Side-chain changes in a nanobody against a UBP-type domain

The target is a UBP-type domain-containing protein from the Terrabacteria group.

Target sequence: MRYDATVIDPTVPPSGTGCVECDEVGGWWLHLRRCASCGHIGCCDNSPAQHATAHAAVTGHPVIRSFEPGEDWFWDYRTDSFMHGPPLAPPLHHPLDQPVPGPRGRVPADWRSRLNP

Starting nanobody, numbered sequentially along the chain: QVQLQESGGGLVQAGDSLRLSCAASGRTSRINAMGWFRQAPGKEREFVAGISRNGDITHYADFVKGRFTISRDNVKNTVYLQMNSLKPEDTAVYYCAALEGRDFTLDGSFYSYWGQGTQVTVSS

Computed backbone of the complex, before any changes:
């Protein structure tokens, strides 16, 4: 199996089912991304806080995978492009019964107006 | 800033093939992916297939079941949908859409630009 092992570690499981930083500060997310190096789960760029991109900037980990059901694409911040990657350690997505946007109880009623473009 | 023009729709019989084309023009340098959606009368618009800018990543809806193939010609800035083994259930208006963001999603609300649509009608 071919992949760049300097930036992708397929053995590392995801940190949890929600955005790490959102859970710490009581925020909410639209979609979730998984750092392919360390398993950090962060909220996507359309989410208010954009924690996945902030994580990449702070750590230098340049590759994320979607953590949404039915999606297996990766994004490479170095090339600004979608890419293929290897199967990662399970789970590959957040629970199917987890709401989108999430988590339960923190999503404002007008969330659609609060998304980043 | 981006215009999408579909072509290639028409009336065909079950089992026939069609190839849809979507030509993109304007400021296309920020488009990260393009895709096809369809909408049948009385139904919600649904994702059909998507392709990344460099062509490396393709996605297909489950109902495609290997019958459709998405491809692109970067010289012509055109995306194609080859539709084989067409069924009456494939009858719909097919829309080309372009994505600027990093969310290669099945949800059409994240696609910034849309074509006018091309009708595909498959008679039994």
């Amino acid at each position: 199996m071919r992949y760049d092992a300097t930036v992708i570690d397929p053995t590392v499981p995801p940190s949890g089912t929600g955005c790490v930083e959102c859970d710490e500060v009581g925020g909410w997310w639209l979609h979730l991304r998984r750092c392919a190096s360390c398993g950090h789960i962060g909220c996507c760029d359309n989410s208010p806080a954009q924690h996945a991109t902030a994580h990449a900037a702070v750590t230098g980990h340049p590759v994320i995978r979607s953590f949404e059901p039915g999606e297996d694409w990766f994004w490479d911040y170095r090339t600004d492009s979608f890419m293929h990657g290897p199967p990662l350690a399970p789970p590959l997505h957040h629970p199917l019964d987890q709401p989108v946007p999430g988590p339960r109880g923190r999503v404002p009623a007008d969330w659609r107006s609060r998304l980043n473009p | 800033q981006v215009q999408l023009q579909e072509s290639g729709g028409g009336l065909v019989q079950a089992g026939d093939s069609l190839r849809l084309s979507c030509a993109a023009s304007g400021r296309t340098s920020r488009i990260n992916a393009m895709g096809w959606f369809r909408q049948a009368p009385g139904k919600e618009r649904e994702f059909v297939a998507g392709i990344s800018r460099n062509g490396d990543i393709t996605h297909y809806a489950d109902f495609v079941k290997g019958r459709f193939t998405i491809s692109r010609d970067n010289v012509k800035n055109t995306v194609y949908l080859q539709m084989n083994s067409l069924k009456p259930e494939d009858t719909a208006v097919y829309y080309c859409a372009a994505l600027e963001g990093r969310d290669f999603t099945l949800d059409g609300s994240f696609y910034s630009y849309w074509g006018q649509g091309t009708q595909v009608t498959v008679s039994s």

All structures and binding outcomes here are computed, not measured.

The first candidate changes the binder's Arg53 to Thr, in CDR2, and is predicted to track the starting design closely. Arginine hydrogen-bonds to the backbone of the target's Asp80, while the shorter threonine makes no lasting contact. The binder's Asn54 picks up a bond to the backbone of target Phe82, which may compensate. The starting design remains the running best.

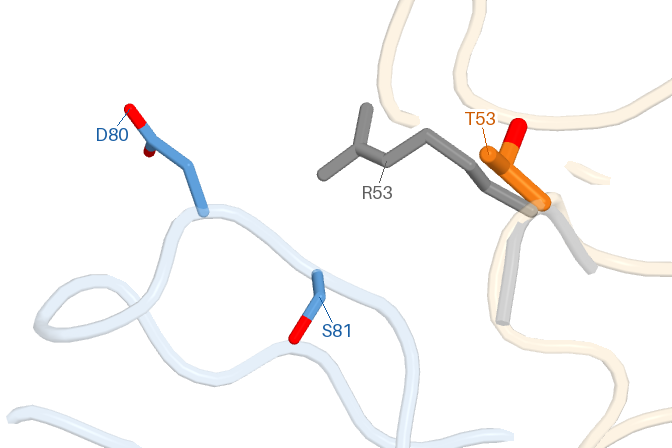
Arg53 to Thr near target Asp80 and Ser81, with the old side chain gray, the new one orange and target residues blue. Here and below, any dashes link polar atoms that lie close in one sampled model; only those that persist from model to model count as bonds in the text.

Changing Phe104 to Thr, in CDR3, brings a large predicted loss. Phenylalanine rests against the target's Trp73 and Phe82, and its backbone hydrogen-bonds to Trp73. The variant has no reliable pose to inspect, but a small polar side chain probably cannot cover those aromatic faces.

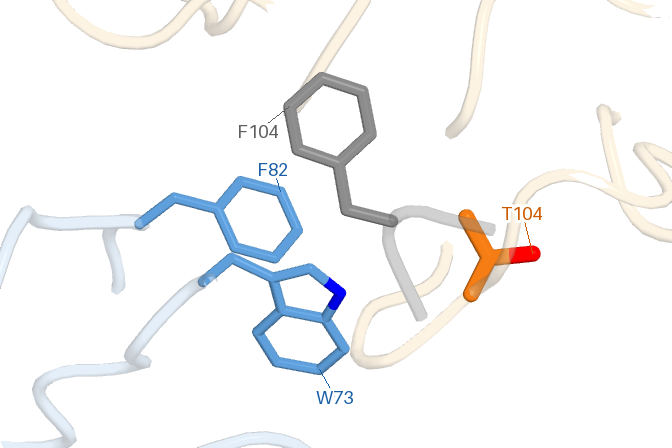
Phe104 to Thr, overlaid on the earlier pose, with target Trp73 and Phe82.

The next candidate pairs Asn32 to Asp, in CDR1, with Ile57 to Asn, in CDR2, and computed binding falls far below the running best. Asn32 originally lies against target Trp75 and Phe82, and Ile57 against Phe82, Met83 and His84. No convincing complex emerges. Added charge and polarity could both be unwelcome on this largely nonpolar surface.

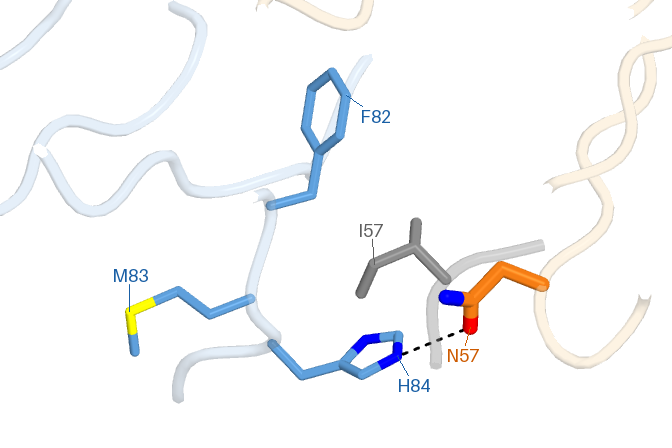
Ile57 to Asn beside target Phe82, Met83 and His84.

With Asp56 to Val in CDR2 and Leu106 to Arg in CDR3, the target is predicted to be engaged better. Valine keeps aspartate's backbone hydrogen bond to target His84 and adds packing against Met83 and His84. Position 106 has no persistent contact before or after. Elsewhere, binder Asn54 bonds to the backbone of target Phe82, while binder Asn32 leaves that residue and binder Arg102 loses its bond to target Thr53. Valine's nonpolar contact is a plausible explanation, though it is not tested alone. Both substitutions enter the running best.

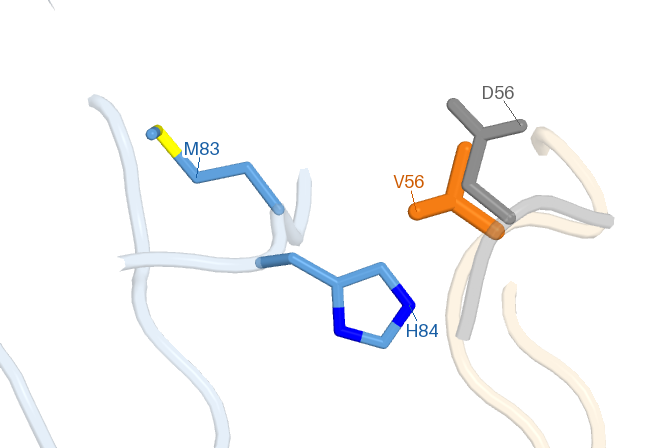
Asp56 to Val beside target Met83 and His84.

Predicted binding after Ile57 to His is weaker. Isoleucine sits against the target's Met83 and His84, whereas histidine settles against Asp72 and Trp73. The Asn32 and Arg102 contacts the binder just lost return, but apparently do not make up for leaving the methionine patch. Ile57 stays.

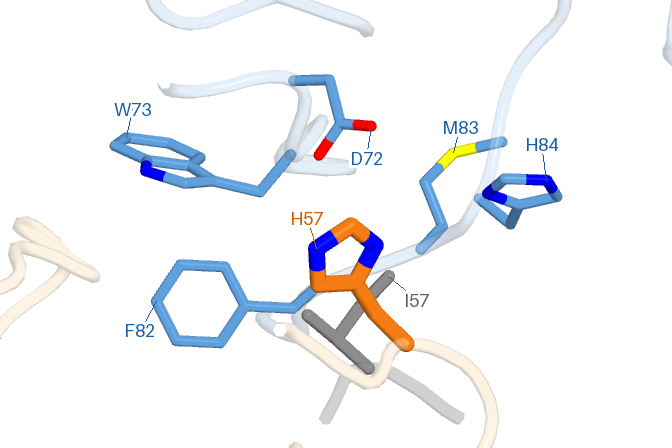
Ile57 to His among target Asp72, Trp73, Phe82, Met83 and His84.

A binder carrying both Ser52 to Gly, in CDR2, and Phe104 to Tyr is expected to underperform the running best by a wide margin. Serine packs against target Phe82, which glycine only grazes. Tyrosine keeps the packing and backbone bond with target Trp73 but loses Phe82. Both positions thus retreat from the same ring, a likely cause of the drop.

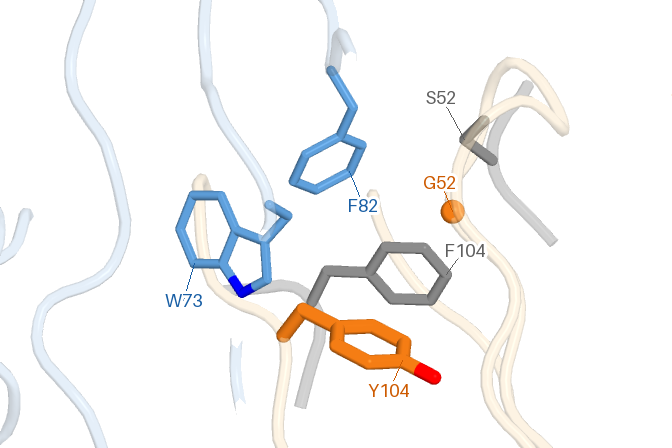
Phe104 to Tyr and Ser52 to Gly, with target Trp73 and Phe82.

Returning Val56 to Asp while changing Leu99 to Glu, in CDR3, leads to a large computed loss. Position 56 keeps its backbone bond to target His84 but gives up its packing there and on Met83. Leu99 only brushes target Phe82, and glutamate finds no stable partner. Binder Asn54 loses its bond to Phe82, although Asn32 regains contact with it, and binder Thr105 and Arg106 bond to target Glu71 and the Gly70 backbone, respectively. Replacing nonpolar groups with carboxylates near this patch seems to outweigh those additions.

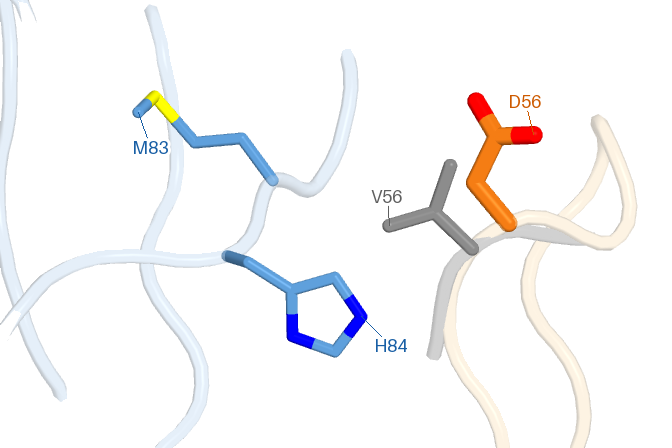
Val56 to Asp beside target Met83 and His84.

For the Ile57 to Ser candidate, the prediction is a steep fall from the running best. No dependable pose is found, and serine offers little to replace isoleucine's packing on target Met83 and His84. Together with the histidine result, this suggests that position 57 needs nonpolar bulk.

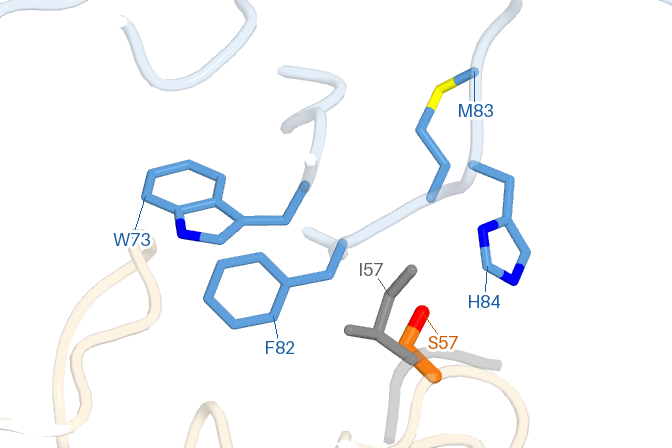
Ile57 to Ser, overlaid on the earlier pose, with target Trp73, Phe82, Met83 and His84.

With Gly101 to Asp and Asp103 to Gly, both in CDR3, the modelled binder engages the target far worse. Asp103 forms a salt bridge with target Arg33 and a hydrogen bond with His31, despite the like charge of Glu71 nearby. Glycine keeps neither. Position 101 goes from skimming target Phe82 to skimming Asn46 as well, and binder Arg102 comes away from target Tyr77. A carboxylate at 101 does not appear to stand in for one at 103.

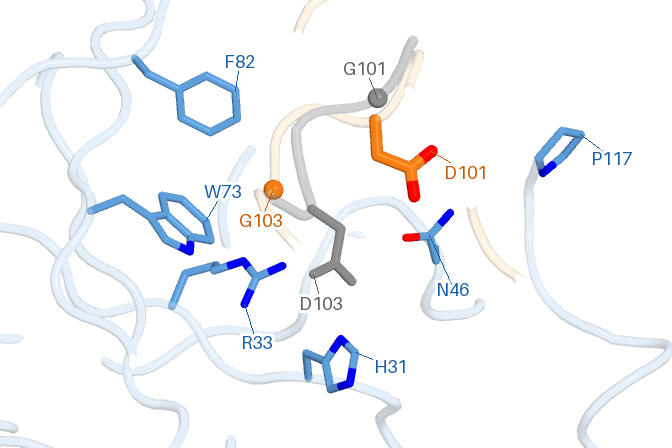
Asp103 to Gly and Gly101 to Asp, with target His31, Arg33, Asn46, Trp73 and Phe82.

Computed binding after Asn54 to Leu and Asp103 to Tyr is much weaker. Leucine lacks the amide suited to bonding with the backbone of target Phe82, and tyrosine lacks the charge to pair with target Arg33. The candidate has no trustworthy pose, and either substitution could be responsible.

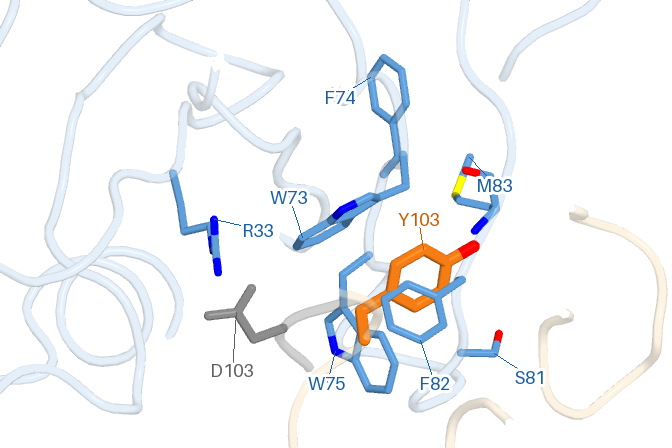
Asp103 to Tyr, overlaid on the earlier pose, near target Arg33, Trp73, Trp75 and Phe82.

Combining Val56 to Asp with Phe104 to Tyr is predicted to leave the binder well behind the running best. This time tyrosine retains all of phenylalanine's contacts with target Trp73 and Phe82. Aspartate again keeps only the backbone bond to target His84, and binder Asn54 again loses its bond. The visible damage is in CDR2, but a cost from tyrosine's hydroxyl cannot be excluded.

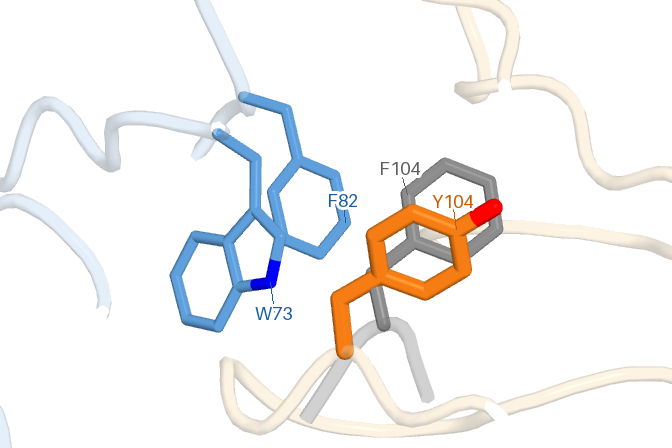
Phe104 to Tyr beside target Trp73 and Phe82.

Asn32 to Trp together with Asp103 to Ser produces a predicted loss. Tryptophan extends asparagine's contact with target Trp75 to Asp80 and Phe82. Serine gives up the links to target His31 and Arg33, only lightly touching Arg33, Trp73 and Phe82. Every candidate that removes Asp103 has fallen behind, which points to its charge, although each carries a second substitution.

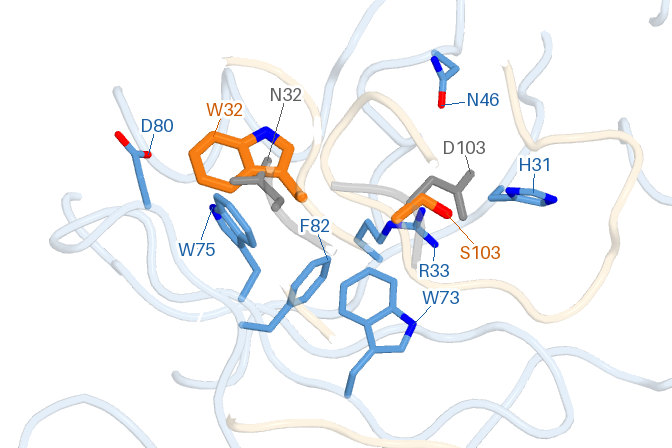
Asp103 to Ser and Asn32 to Trp, with target His31, Arg33, Trp73, Trp75, Asp80 and Phe82.

For Asp107 to Glu with Ser109 to Glu, both in CDR3, the computed result is a gain over the running best. Neither original residue holds a steady contact. Glu107 now hydrogen-bonds to target His31, Glu109 forms a salt bridge with target Arg112, and binder Asn32 returns to target Phe82. The longer side chains seem to bring negative charge within reach of suitable partners. Their shares of the gain are unknown, and both join the running best.

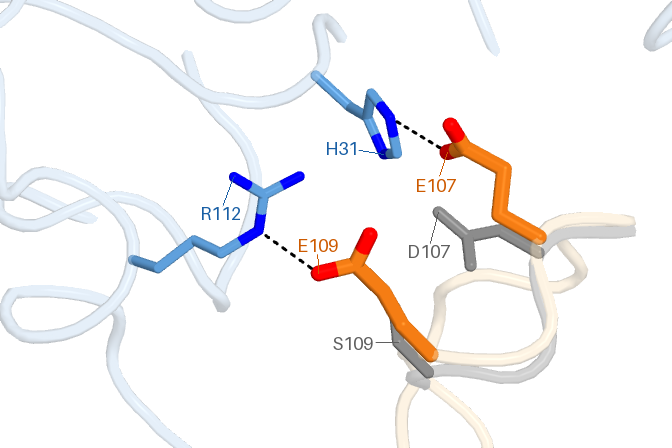
Ser109 to Glu and Asp107 to Glu, with target His31 and Arg112.

With Glu107 to Phe in place, modelled engagement is far worse. The hydrogen bond to target His31 disappears, the ring finds nothing to rest on, and binder Asn32 slips off target Phe82. Position 107 appears better suited to a hydrogen-bond acceptor than to aromatic bulk, so glutamate stays.

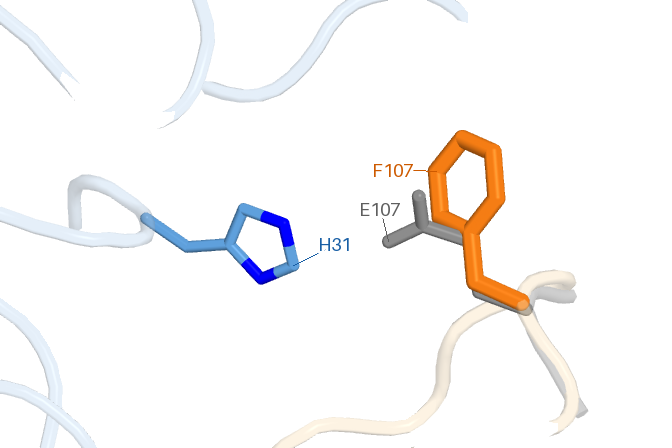
Glu107 to Phe near target His31.

Predicted binding after Ser52 to Asn and Thr105 to Pro is much weaker. Asparagine packs on target Phe82 as serine does, and proline, like threonine, only grazes target His31 and Glu71. Binder Phe110 even gains contact with target Leu115. The contacts do not explain this loss, though proline might constrain CDR3 unfavorably.

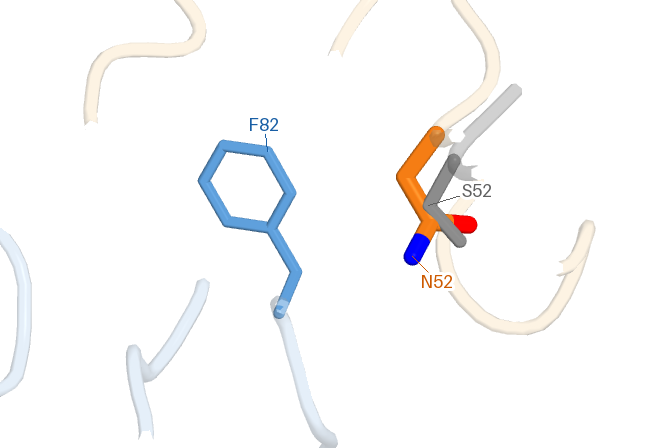
Ser52 to Asn beside target Phe82.

The Arg102 to Tyr candidate, in CDR3, is expected to underperform the running best. Arginine lies against target Trp75 and Tyr77 while forming salt bridges with Asp45 and Asp80. Tyrosine preserves the aromatic packing and touches Asp45, but cannot pair with either charge. This site seems to reward positive charge as well as a flat surface, and arginine is retained.

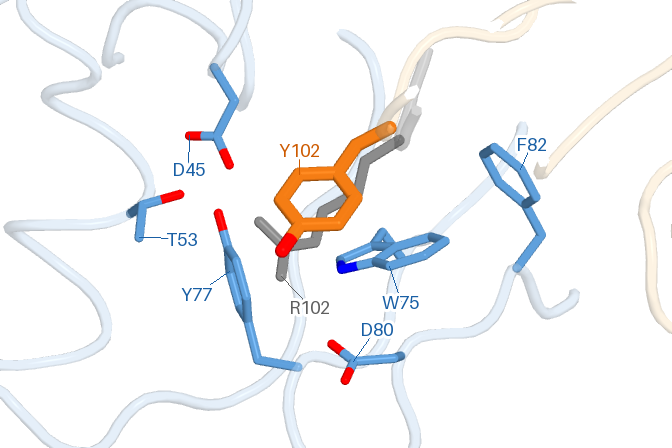
Arg102 to Tyr among target Asp45, Thr53, Trp75, Tyr77, Asp80 and Phe82.

Changing the binder's Ala33 to Val, in CDR1, yields a predicted gain. Alanine hardly reaches target Phe82, whereas valine packs against it, probably filling space beside the ring. Binder Asn32 gives up its own contact with that ring, and binder His59 gains a hydrogen bond to target Asp72. Valine is carried forward.

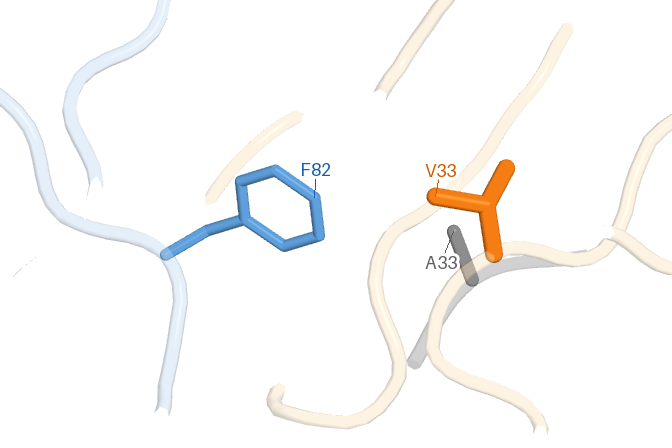
Ala33 to Val beside target Phe82.

That candidate is the best overall, combining Ala33 to Val, Asp56 to Val, Leu106 to Arg, Asp107 to Glu and Ser109 to Glu. It is predicted to bind far better than the starting design, with a confidently modelled interface.

Final sequence: QVQLQESGGGLVQAGDSLRLSCAASGRTSRINVMGWFRQAPGKEREFVAGISRNGVITHYADFVKGRFTISRDNVKNTVYLQMNSLKPEDTAVYYCAALEGRDFTREGEFYSYWGQGTQVTVSS

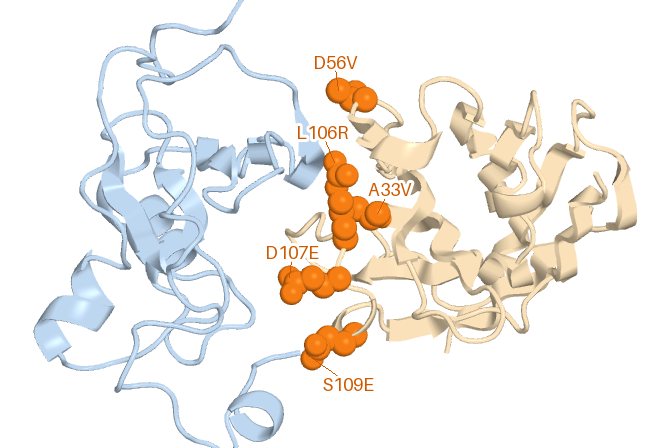
The final complex, with the target pale blue, the binder pale orange and side chains that differ from the start as orange spheres.

The predictions favor close, mostly nonpolar packing around the target's Trp73, Phe82, Met83 and His84. The binder supplies this through Val33, Val56, Ile57 and the ring of Phe104, with the small Ser52 also against Phe82. Binder Asn54 and Val56 add hydrogen bonds along the same stretch.

Around that core, the predictions favor matched charges and polar partners: binder Arg102 at target Asp45 and against Trp75 and Tyr77, and binder Asp103, Glu107 and Glu109 at target Arg33, His31 and Arg112, respectively. The clearest things to avoid are polar replacements at binder position 57, a small polar residue at 104, losing the positive charge at 102 and a nonpolar ring at 107. Paired substitutions also argue, less directly, against aspartate at 56, removing the acid at 103 and replacing Ser52.